# Fitting a minibinder to an imm11 family protein

An exposed strand edge poses two chemical problems at once. Its backbone needs hydrogen-bond partners in the right register, while the side chains around it need neighbors of suitable size and polarity. Our target, an imm11 family protein from Hyphomicrobiales, offers such a site, bordered by aromatic and charged loops. Every structure and binding outcome described here is computed, not measured.

Target sequence: MDLLTEDDEGIPRGYSDFPWYGSHVLILRSDAAEGLRDIMRPYGEFLPLKGGNGLELFNATTVLDALDEGRSEIIRFDDGDILNIEHYVFHQEVIGNSLIFKLPYRASNLYMQAGFIEQINGMGLYGIGFALVWSDEVHPVRKVIFPPRDQPYRKRQWWWR

Starting binder, 63 residues: MIFNFFAYDENGEPDPSEGFKDFSYEELVELKKELEELKKEKPEVGLTDSFFKTFDEIIEEKQ

This is the structural model for those sequences.
Amino acid sequence: MDLLTEDDEGIPRGYSDFPWYGSHVLILRSDAAEGLRDIMRPYGEFLPLKGGNGLELFNATTVLDALDEGRSEIIRFDDGDILNIEHYVFHQEVIGNSLIFKLPYRASNLYMQAGFIEQINGMGLYGIGFALVWSDEVHPVRKVIFPPRDQPYRKRQWWWR
Amino acid sequence: MIFNFFAYDENGEPDPSEGFKDFSYEELVELKKELEELKKEKPEVGLTDSFFKTFDEIIEEKQ
């Protein structure tokens, strides 16, 4: 099914505004990074990648000791550092108003509050998603994808030659 | 509520290779070289050995 370079809306198959969602970094298309820069800049740094691929790297610099280690289910390396978290509980008071943060361990993922997702809604992002890892109340929404399934797809003129 | 990012396949399941599916082998090799140089110049950036292991697997799939 990879015979076409574009879908029916003119978007290349396999395209994502965030081609990489790493445990420590994001790699973004430059026009997505331009649209997101002011929202994300308080929480990290954008590093331009010099190749001709039109990419930037976001490195989160906001580190919060926000995990409730007593209530979370944590798998650790032999040296005691966190390997994986099977069940998350956070200290919301530590997170405060930070929209994006990481935890103080070597393999930390990037985490964001729902307010970040709300701010980026309608920006025309494509091929990205967000999975709920913790809520202090019951919430029916477990995943948010872009473009949202119930909204008209908004075309952008970023398809390159 | 606290979320993390995920890349997803056509079924909505996590797949870290999905975002690079439209990159050529040559583009990924060039990107890898650039990321290796960035790691040397800015070791505080979280470009780990685990990141590069996954990235190498994605490159290998293009061959």
């Amino acid at each position: 099914m990879d015979l076409l370079t574009e879908d029916d809306e003119g978007i290349p198959r396999g395209y994502s505004d965030f081609p990489w969602y790493g445990s420590h970094v994001l790699i973004l298309r430059s026009d997505a990074a331009e649209g997101l820069r002011d929202i994300m800049r308080p929480y990290g740094e954008f590093l331009p990648l010099k190749g001709g691929n039109g990419l930037e790297l976001f490195n989160a610099t906001t580190v919060l000791d926000a995990l409730d280690e007593g209530r979370s289910e944590i798998i650790r390396f032999d040296d005691g550092d966190i390997l994986n978290i099977e069940h998350y509980v956070f200290h919301q008071e530590v997170i405060g108003n930070s929209l994006i943060f990481k935890l103080p361990y070597r393999a930390s993922n990037l985490y964001m509050q729902a307010g970040f997702i709300e701010q980026i809604n309608g920006m025309g992002l494509y091929g990205i998603g967000f999975a709920l890892v913790w809520s202090d109340e019951v919430h029916p929404v477990r995943k948010v994808i872009f473009p949202p399934r119930d909204q008209p797809y908004r075309k952008r003129q970023w398809w390159w030659r | 509520m606290i979320f993390n990012f995920f890349a997803y396949d056509e079924n909505g399941e996590p797949d870290p290779s999905e975002g690079f599916k439209d990159f050529s082998y040559e583009e990924l090799v060039e990107l890898k070289k650039e990321l290796e140089e960035l790691k040397k110049e800015k070791p505080e950036v979280g470009l780990t050995d685990s990141f590069f292991k996954t990235f190498d697997e994605i490159i290998e799939e293009k061959q």

The binder's first strand pairs with the target's backbone, and its helices and loops cover the adjoining surface. Each candidate is made from the best design so far, the incumbent, and compared with it. Mutations are always in the binder, and target residues are labeled as such.

## 1. I2M, E18A and K21A

I2 sits in the first strand among target F90, I95, F101 and W134, while loop residues E18 and K21 only graze target G14. The predicted effect is affinity-neutral, so the starting design stays. M2 reaches the same hydrophobic cluster and keeps the backbone bonds to target V133 and W134, and A21 rests against target G14. One nonpolar side chain seems to stand in for another.

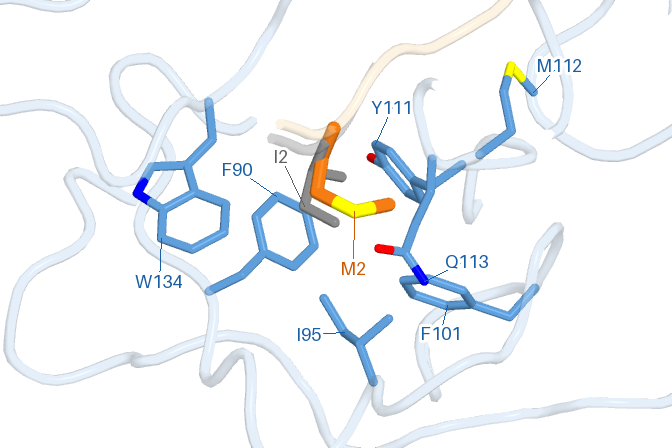
I2M beside target F90, I95, F101 and W134, with the old side chain gray, the new one orange and target residues blue. Dashes in these pictures mark polar contacts in a single prediction; the text counts only contacts that most of the models share.

## 2. I2S, N4D and T48D

Along with I2 in its cluster, this candidate changes N4, a strand residue against target Y111 and V133, and T48, a loop residue touching target H24. In the modeled complex, the change is affinity-neutral and is not kept. S2 gives up most of the cluster but hydrogen-bonds to target Q113, D4 keeps its neighbors, and D48 has no steady partner. The strand's backbone bonds survive, which may explain the tolerance.

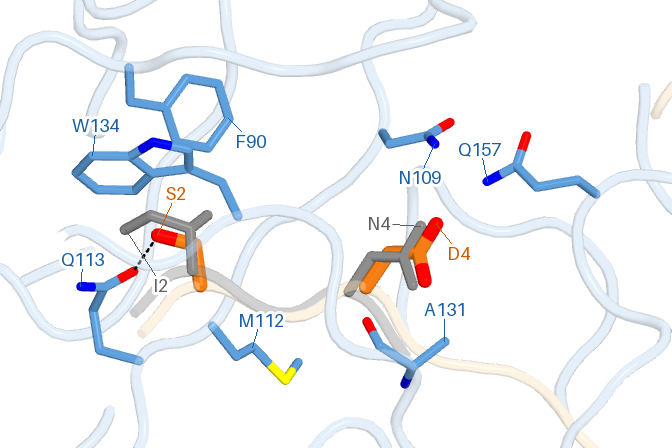
I2S and N4D near target F90, Q113, A131 and W134.

## 3. E18R

This mutation reverses the charge of a loop residue that skims target G14. The predicted verdict for binding is no change, and the incumbent stays. R18 merely brushes target P12, G14 and S16, so it is probably too peripheral for its charge to matter.

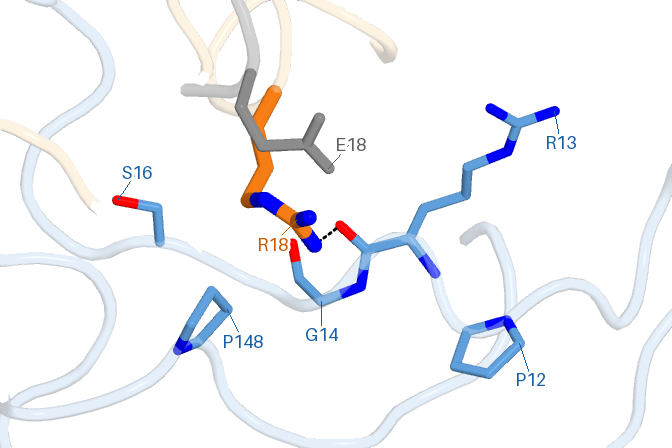
E18R near target P12, G14 and S16, with the old binder overlaid on the new pose.

## 4. F3L, F6I and A7V

In the first strand, F3 lies against target M112, I117, F130 and L132, and F6 covers target G129 to A131 and K143. Just beyond, A7 touches target Y21. Relative to the incumbent, the trio seems to leave predicted complex formation unaffected, and is set aside. L3 keeps most of its neighbors, V7 still meets target Y21, and I6 retains only its backbone bond to target G129. Neither ring appears indispensable.

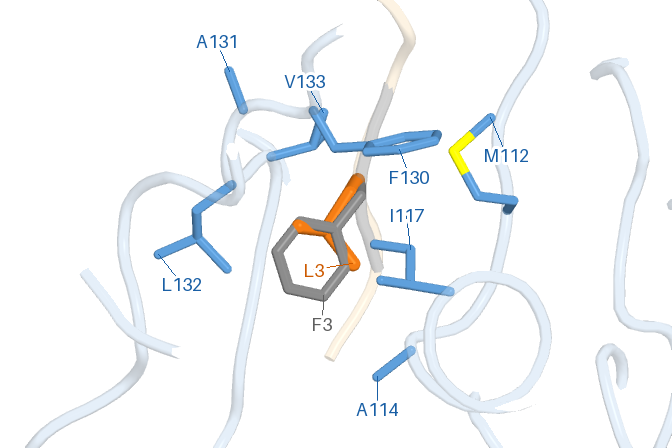
F3L among target M112, I117, F130 and L132.

## 5. N4T, F5A and G46N

N4 lies against target Y111 and V133, while F5 reaches target Y21, L26, L110, M112 and F130. Loop residue G46 hardly meets target H24 and V25. In the models, this variant binds more favorably and becomes the incumbent.

T4 hydrogen-bonds to the backbone of target L110, A5 still touches target Y21, M112 and F130, and the backbone of N46 bonds to target H24. The new polar contacts may help, or the smaller side chain may let the strand settle. This candidate cannot separate those effects.

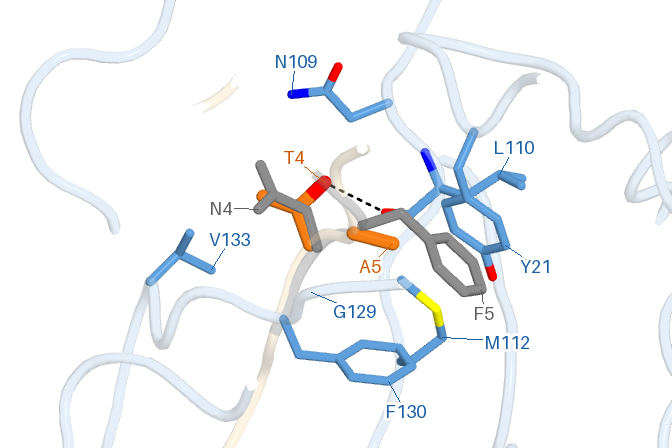
F5A and N4T near target Y21, L110, M112, F130 and V133.

## 6. T4K

T4 touches target V133 and bonds to the backbones of target L110 and A131. With lysine here, the incumbent is predicted to be matched, and keeps its place. K4 loses the bond to target L110, keeps the one to A131 and lies against Y111 and V133. Its long hydrocarbon stem may make up for the missing hydroxyl.

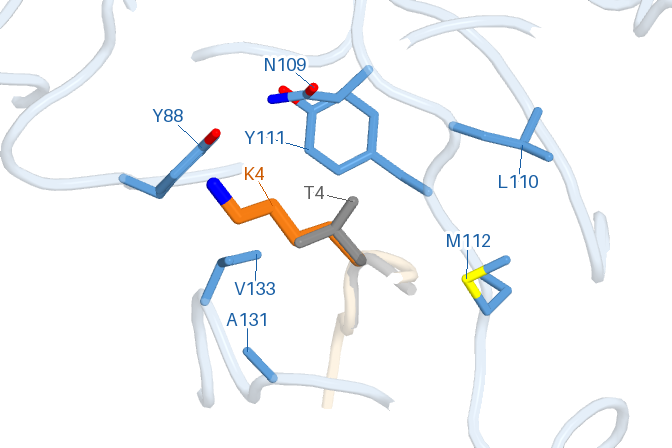
T4K beside target L110, Y111, A131 and V133.

## 7. L38Q

L38, in the first helix, nestles against target L47 and L57. Its replacement is predicted to be affinity-reducing and is dropped. Q38 leaves both leucines for target L49, and the bond between binder N46 and target H24 disappears. A polar amide is probably a poor match for this greasy patch.

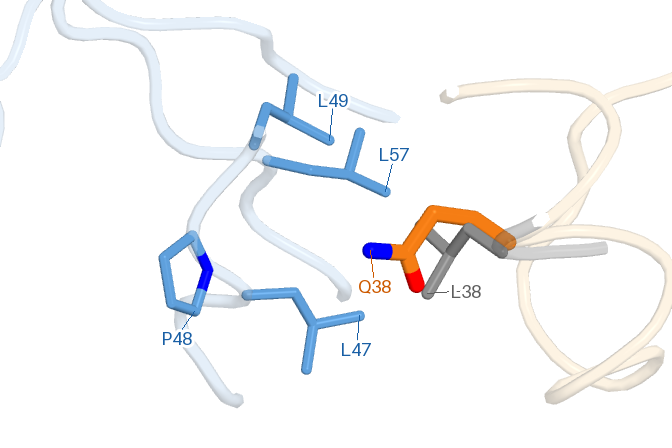
L38Q near target L47, L49 and L57.

## 8. T4V, G12M and L47V

T4 bonds to the backbone of target L110, G12 in the second strand grazes target K143, and the binder's loop residue L47 touches target V25. In the computed complex, the combination is affinity-reducing, so the incumbent stands. V4 lies against target Y111 and V133, M12 reaches target F146 and R149, and V47 has no stable contact. K4 lost the same hydrogen bond without penalty, so suspicion leans toward positions 12 and 47.

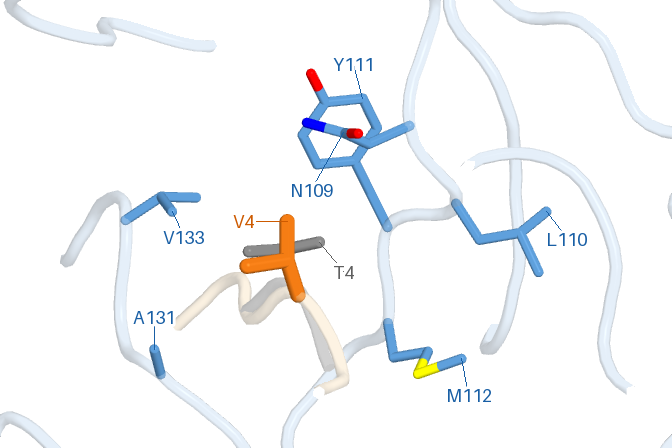
T4V beside target L110, Y111, A131 and V133.

## 9. I2K

Lysine replaces the isoleucine lodged among target F90, I95, F101 and W134. The expected verdict is no change in binding, and I2 stays. The pose shifts, with K2 touching target F90, I95 and W134 and hydrogen-bonding to target Q92 and Q113. These glutamines apparently give a polar tip somewhere to go.

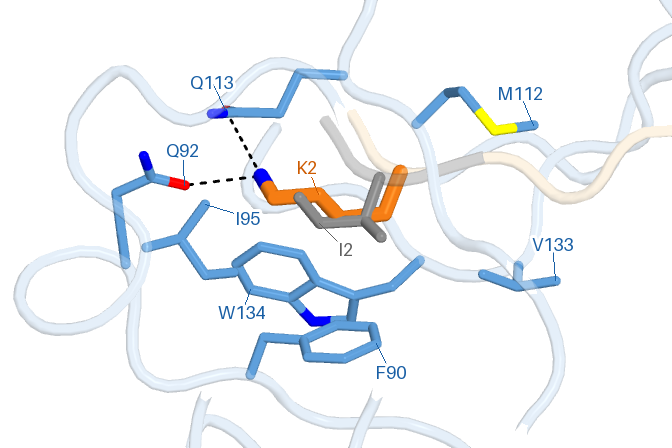
I2K with target F90, Q92, I95, Q113 and W134.

## 10. E18A, F23E and E27R

E18 skims target G14, loop residue F23 rests on target P19, R29, N53 and L55, and E27 in the first helix barely reaches target N53. Together, the mutations are predicted to disfavor complex formation and are discarded. A18 stays peripheral, and R27 bonds to the backbone of target G52. E23 forms a salt bridge with target R29, but binder D22 loses its own. Trading the ring's nonpolar contact for a competing charge is a plausible cause.

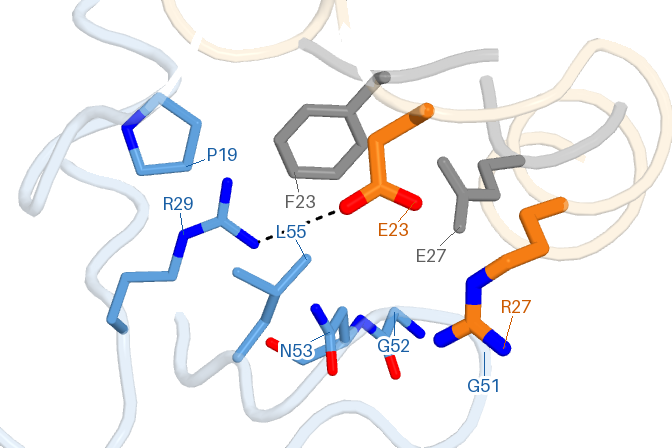
F23E and E27R near target P19, R29, G52, N53 and L55.

## 11. E34D

From the first helix, E34 touches target L49 to G51 and hydrogen-bonds to the backbones of target K50 and G51. The variant is modeled to bind more favorably and takes over as incumbent. D34 keeps the bond to target G51, while binder A5 and A7 now meet target W20. A shorter, less flexible acid may suit this loop, though the contacts give no clear explanation.

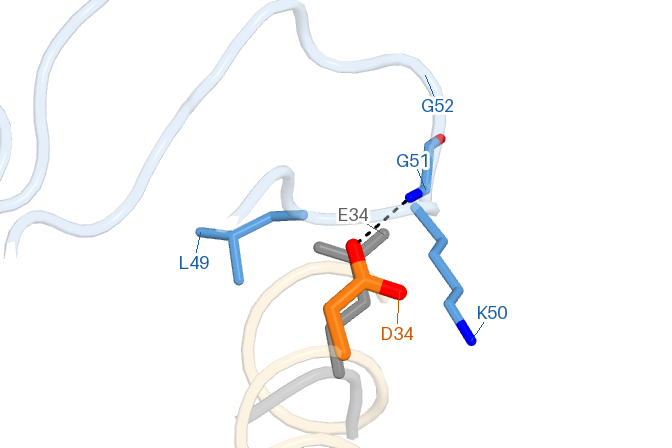
E34D beside target L49, K50, G51 and G52.

## 12. N46G

N46 bonds to target H24 through its backbone. Against the glycine variant, the incumbent is predicted to remain the better binder, so N46 stays. G46 makes the same bond, but binder A5 and A7 lose target W20. Glycine's flexibility may make this loop costlier to hold in place.

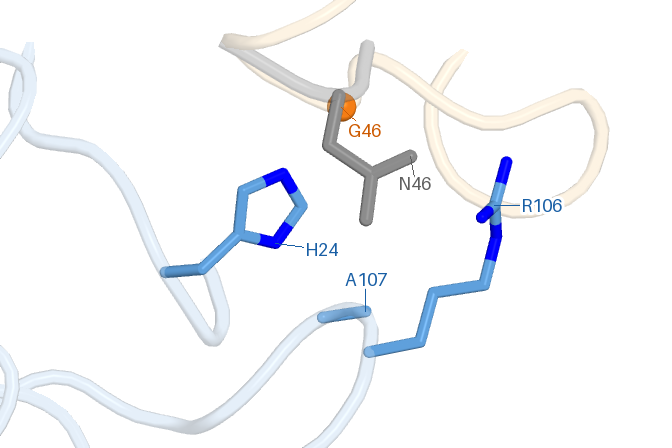
N46G near target H24, R106 and A107.

## 13. T4K, Y8P and N46E

T4 now lies against target Y111 and V133. Y8, just past the first strand, spans target G127 to G129, F146 and R149, and N46 bonds to target H24. The set is predicted to be affinity-enhancing and becomes the incumbent.

K4 touches target N109 and Y111, P8 sits against target G127 to G129 and I145, and binder A5 gains a backbone bond to target L110. E46 keeps the H24 bond, adding a salt bridge to target K102 and a hydrogen bond to the backbone of target A107. Since T4K alone was neutral earlier, this anchoring or proline's rigidity is the likelier source, though neither is isolated.

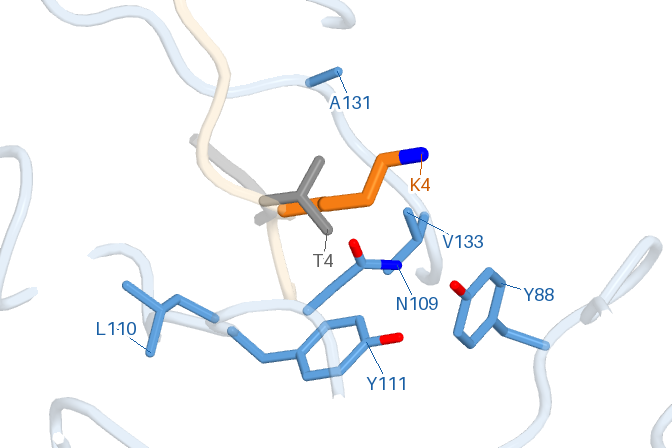
T4K beside target N109, Y111 and A131.

## 14. I2M, G12I and K42E

I2 occupies its hydrophobic cluster, the backbone of G12 bonds to target K143, and loop residue K42 touches target L47. In the predicted complex, the change is strongly affinity-reducing and is rejected. The pose shifts: M2 ends up by target D136 and E137, and binder F3 loses its backbone bond to target M112. I12 lies on target G129 to A131, and E42 sits near the like charge of target E45. Methionine was tolerated before, so crowding at 12 or repulsion at 42 seems more likely to blame.

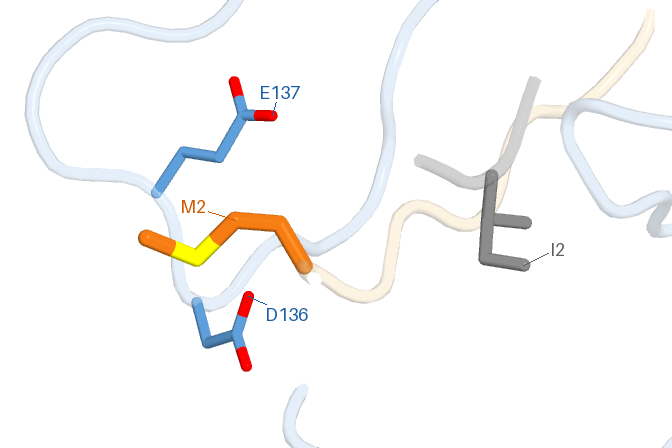
I2M near target D136 and E137, with the old binder overlaid on the new pose.

## 15. A7H, L38F and E46N

A7 touches target W20 and Y21, L38 meets target L47, L49 and L57, and E46 links target H24, K102 and A107. The computed verdict is a large impairment, and the incumbent stays. H7 bonds to the backbone of target F18, and F38 keeps the same leucines. N46 only grazes target H24, while binder A5 loses its bond to target L110. Losing the glutamate's anchoring probably hurts, and the two bulkier side chains may add strain.

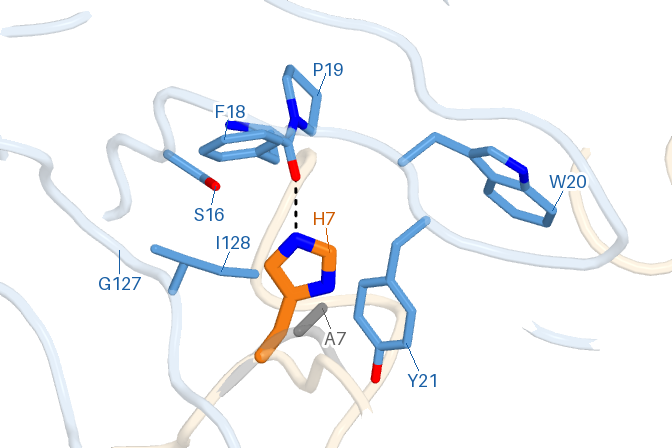
A7H near target F18, W20 and Y21.

## 16. A5F, F6G and D22G

A5 bonds to target L110 and touches M112 and F130. F6 covers target G129 to A131, K143 and I145, and loop residue D22 pairs with target R29. These mutations are predicted to disfavor complex formation and are not kept. F5 reaches more nonpolar surface but loses the L110 bond, G6 keeps only its backbone bond, and G22 has no salt bridge. Any of these losses could contribute, as could glycine's weak preference for strands.

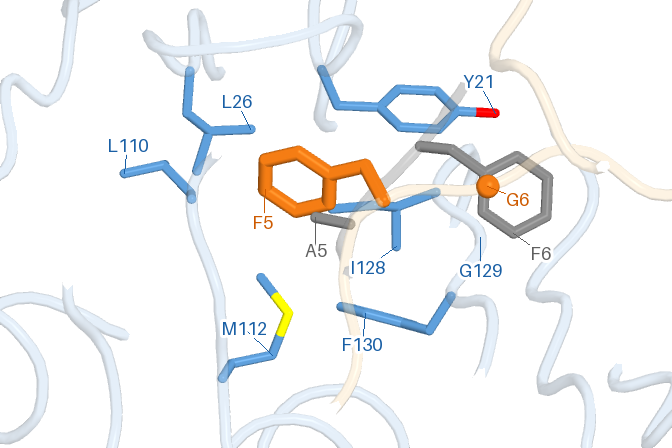
A5F and F6G near target Y21, L110, M112, G129 and F130.

## 17. A5G, F23S and L47I

A5 touches target M112 and F130, F23 rests on target P19 and L55, and binder L47 lightly brushes target V25 and L57. In the models, this variant binds less favorably, leaving the incumbent in place. I47 meets target L57, but G5 retains only its backbone bond and S23 has no steady partner. Binder D22 again loses target R29. Stripping nonpolar contact from positions 5 and 23 is a likely cost.

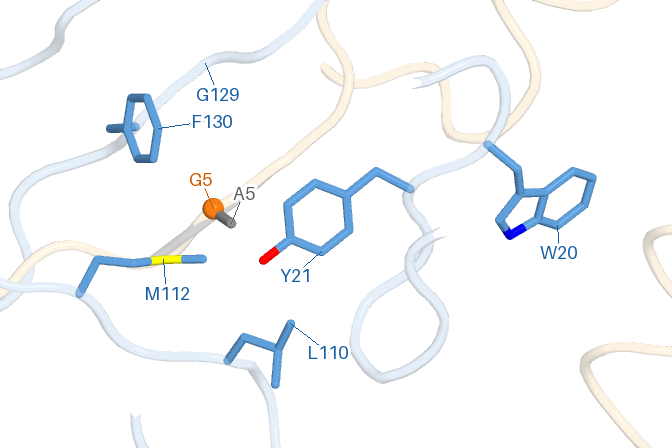
A5G near target L110, M112 and F130.

## 18. A5F, P8Y and E46A

A5 bonds to target L110, P8 lies along target G127 to G129 and I145, and E46 links target H24, K102 and A107. The incumbent is predicted to be by far the better binder, and stays. F5 again trades the backbone bond for broader contact, Y8 touches only target I145, and A46 rests against target H24 without the polar links. The added rings apparently cannot make up for the lost anchoring.

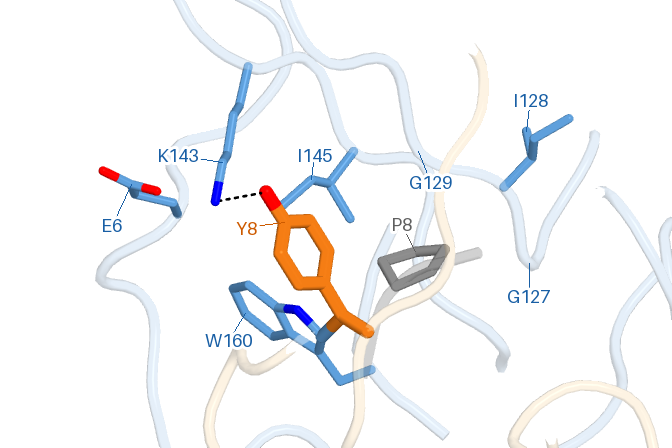
P8Y near target G127, I128, G129 and I145.

## What this target wants

The best design is candidate 13, which differs from the start by N4K, F5A, Y8P, E34D and G46E. It is predicted to bind far better than the starting design, with a confidently modeled interface.

Final binder: MIFKAFAPDENGEPDPSEGFKDFSYEELVELKKDLEELKKEKPEVELTDSFFKTFDEIIEEKQ

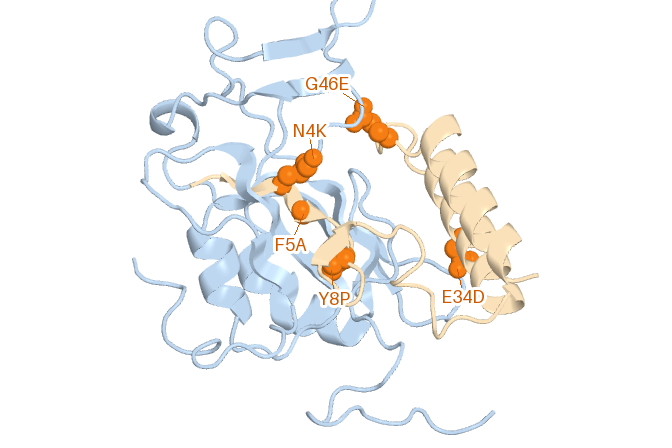
The final complex, with the target pale blue, the binder pale orange and side chains that differ from the start as orange spheres.

The predictions favor a first strand whose backbone, from positions 2 to 6, pairs with target W134, V133, M112, A131, L110 and G129. Side chains at 2 and 4 can vary considerably, and 3 and 6 accept aliphatic replacements for their rings. Alanine at 5 and proline at 8 are favored, although both were tested only alongside other mutations.

Beyond the strand, the models prefer leucine at 38 against the target's leucine patch, phenylalanine at 23 against target P19 and L55, and aspartate at 34 beside target G51. They also favor glutamate at 46, within reach of target K102 and A107, and the best design keeps the salt bridge from D22 to target R29.

The clearest things to avoid are glutamine at 38 and glycine at 46, each predicted to weaken binding on its own. Evidence from combined mutations also cautions against bulk at 12, polar residues at 23, an acid at 42, glycine within the first strand and a return to phenylalanine at 5.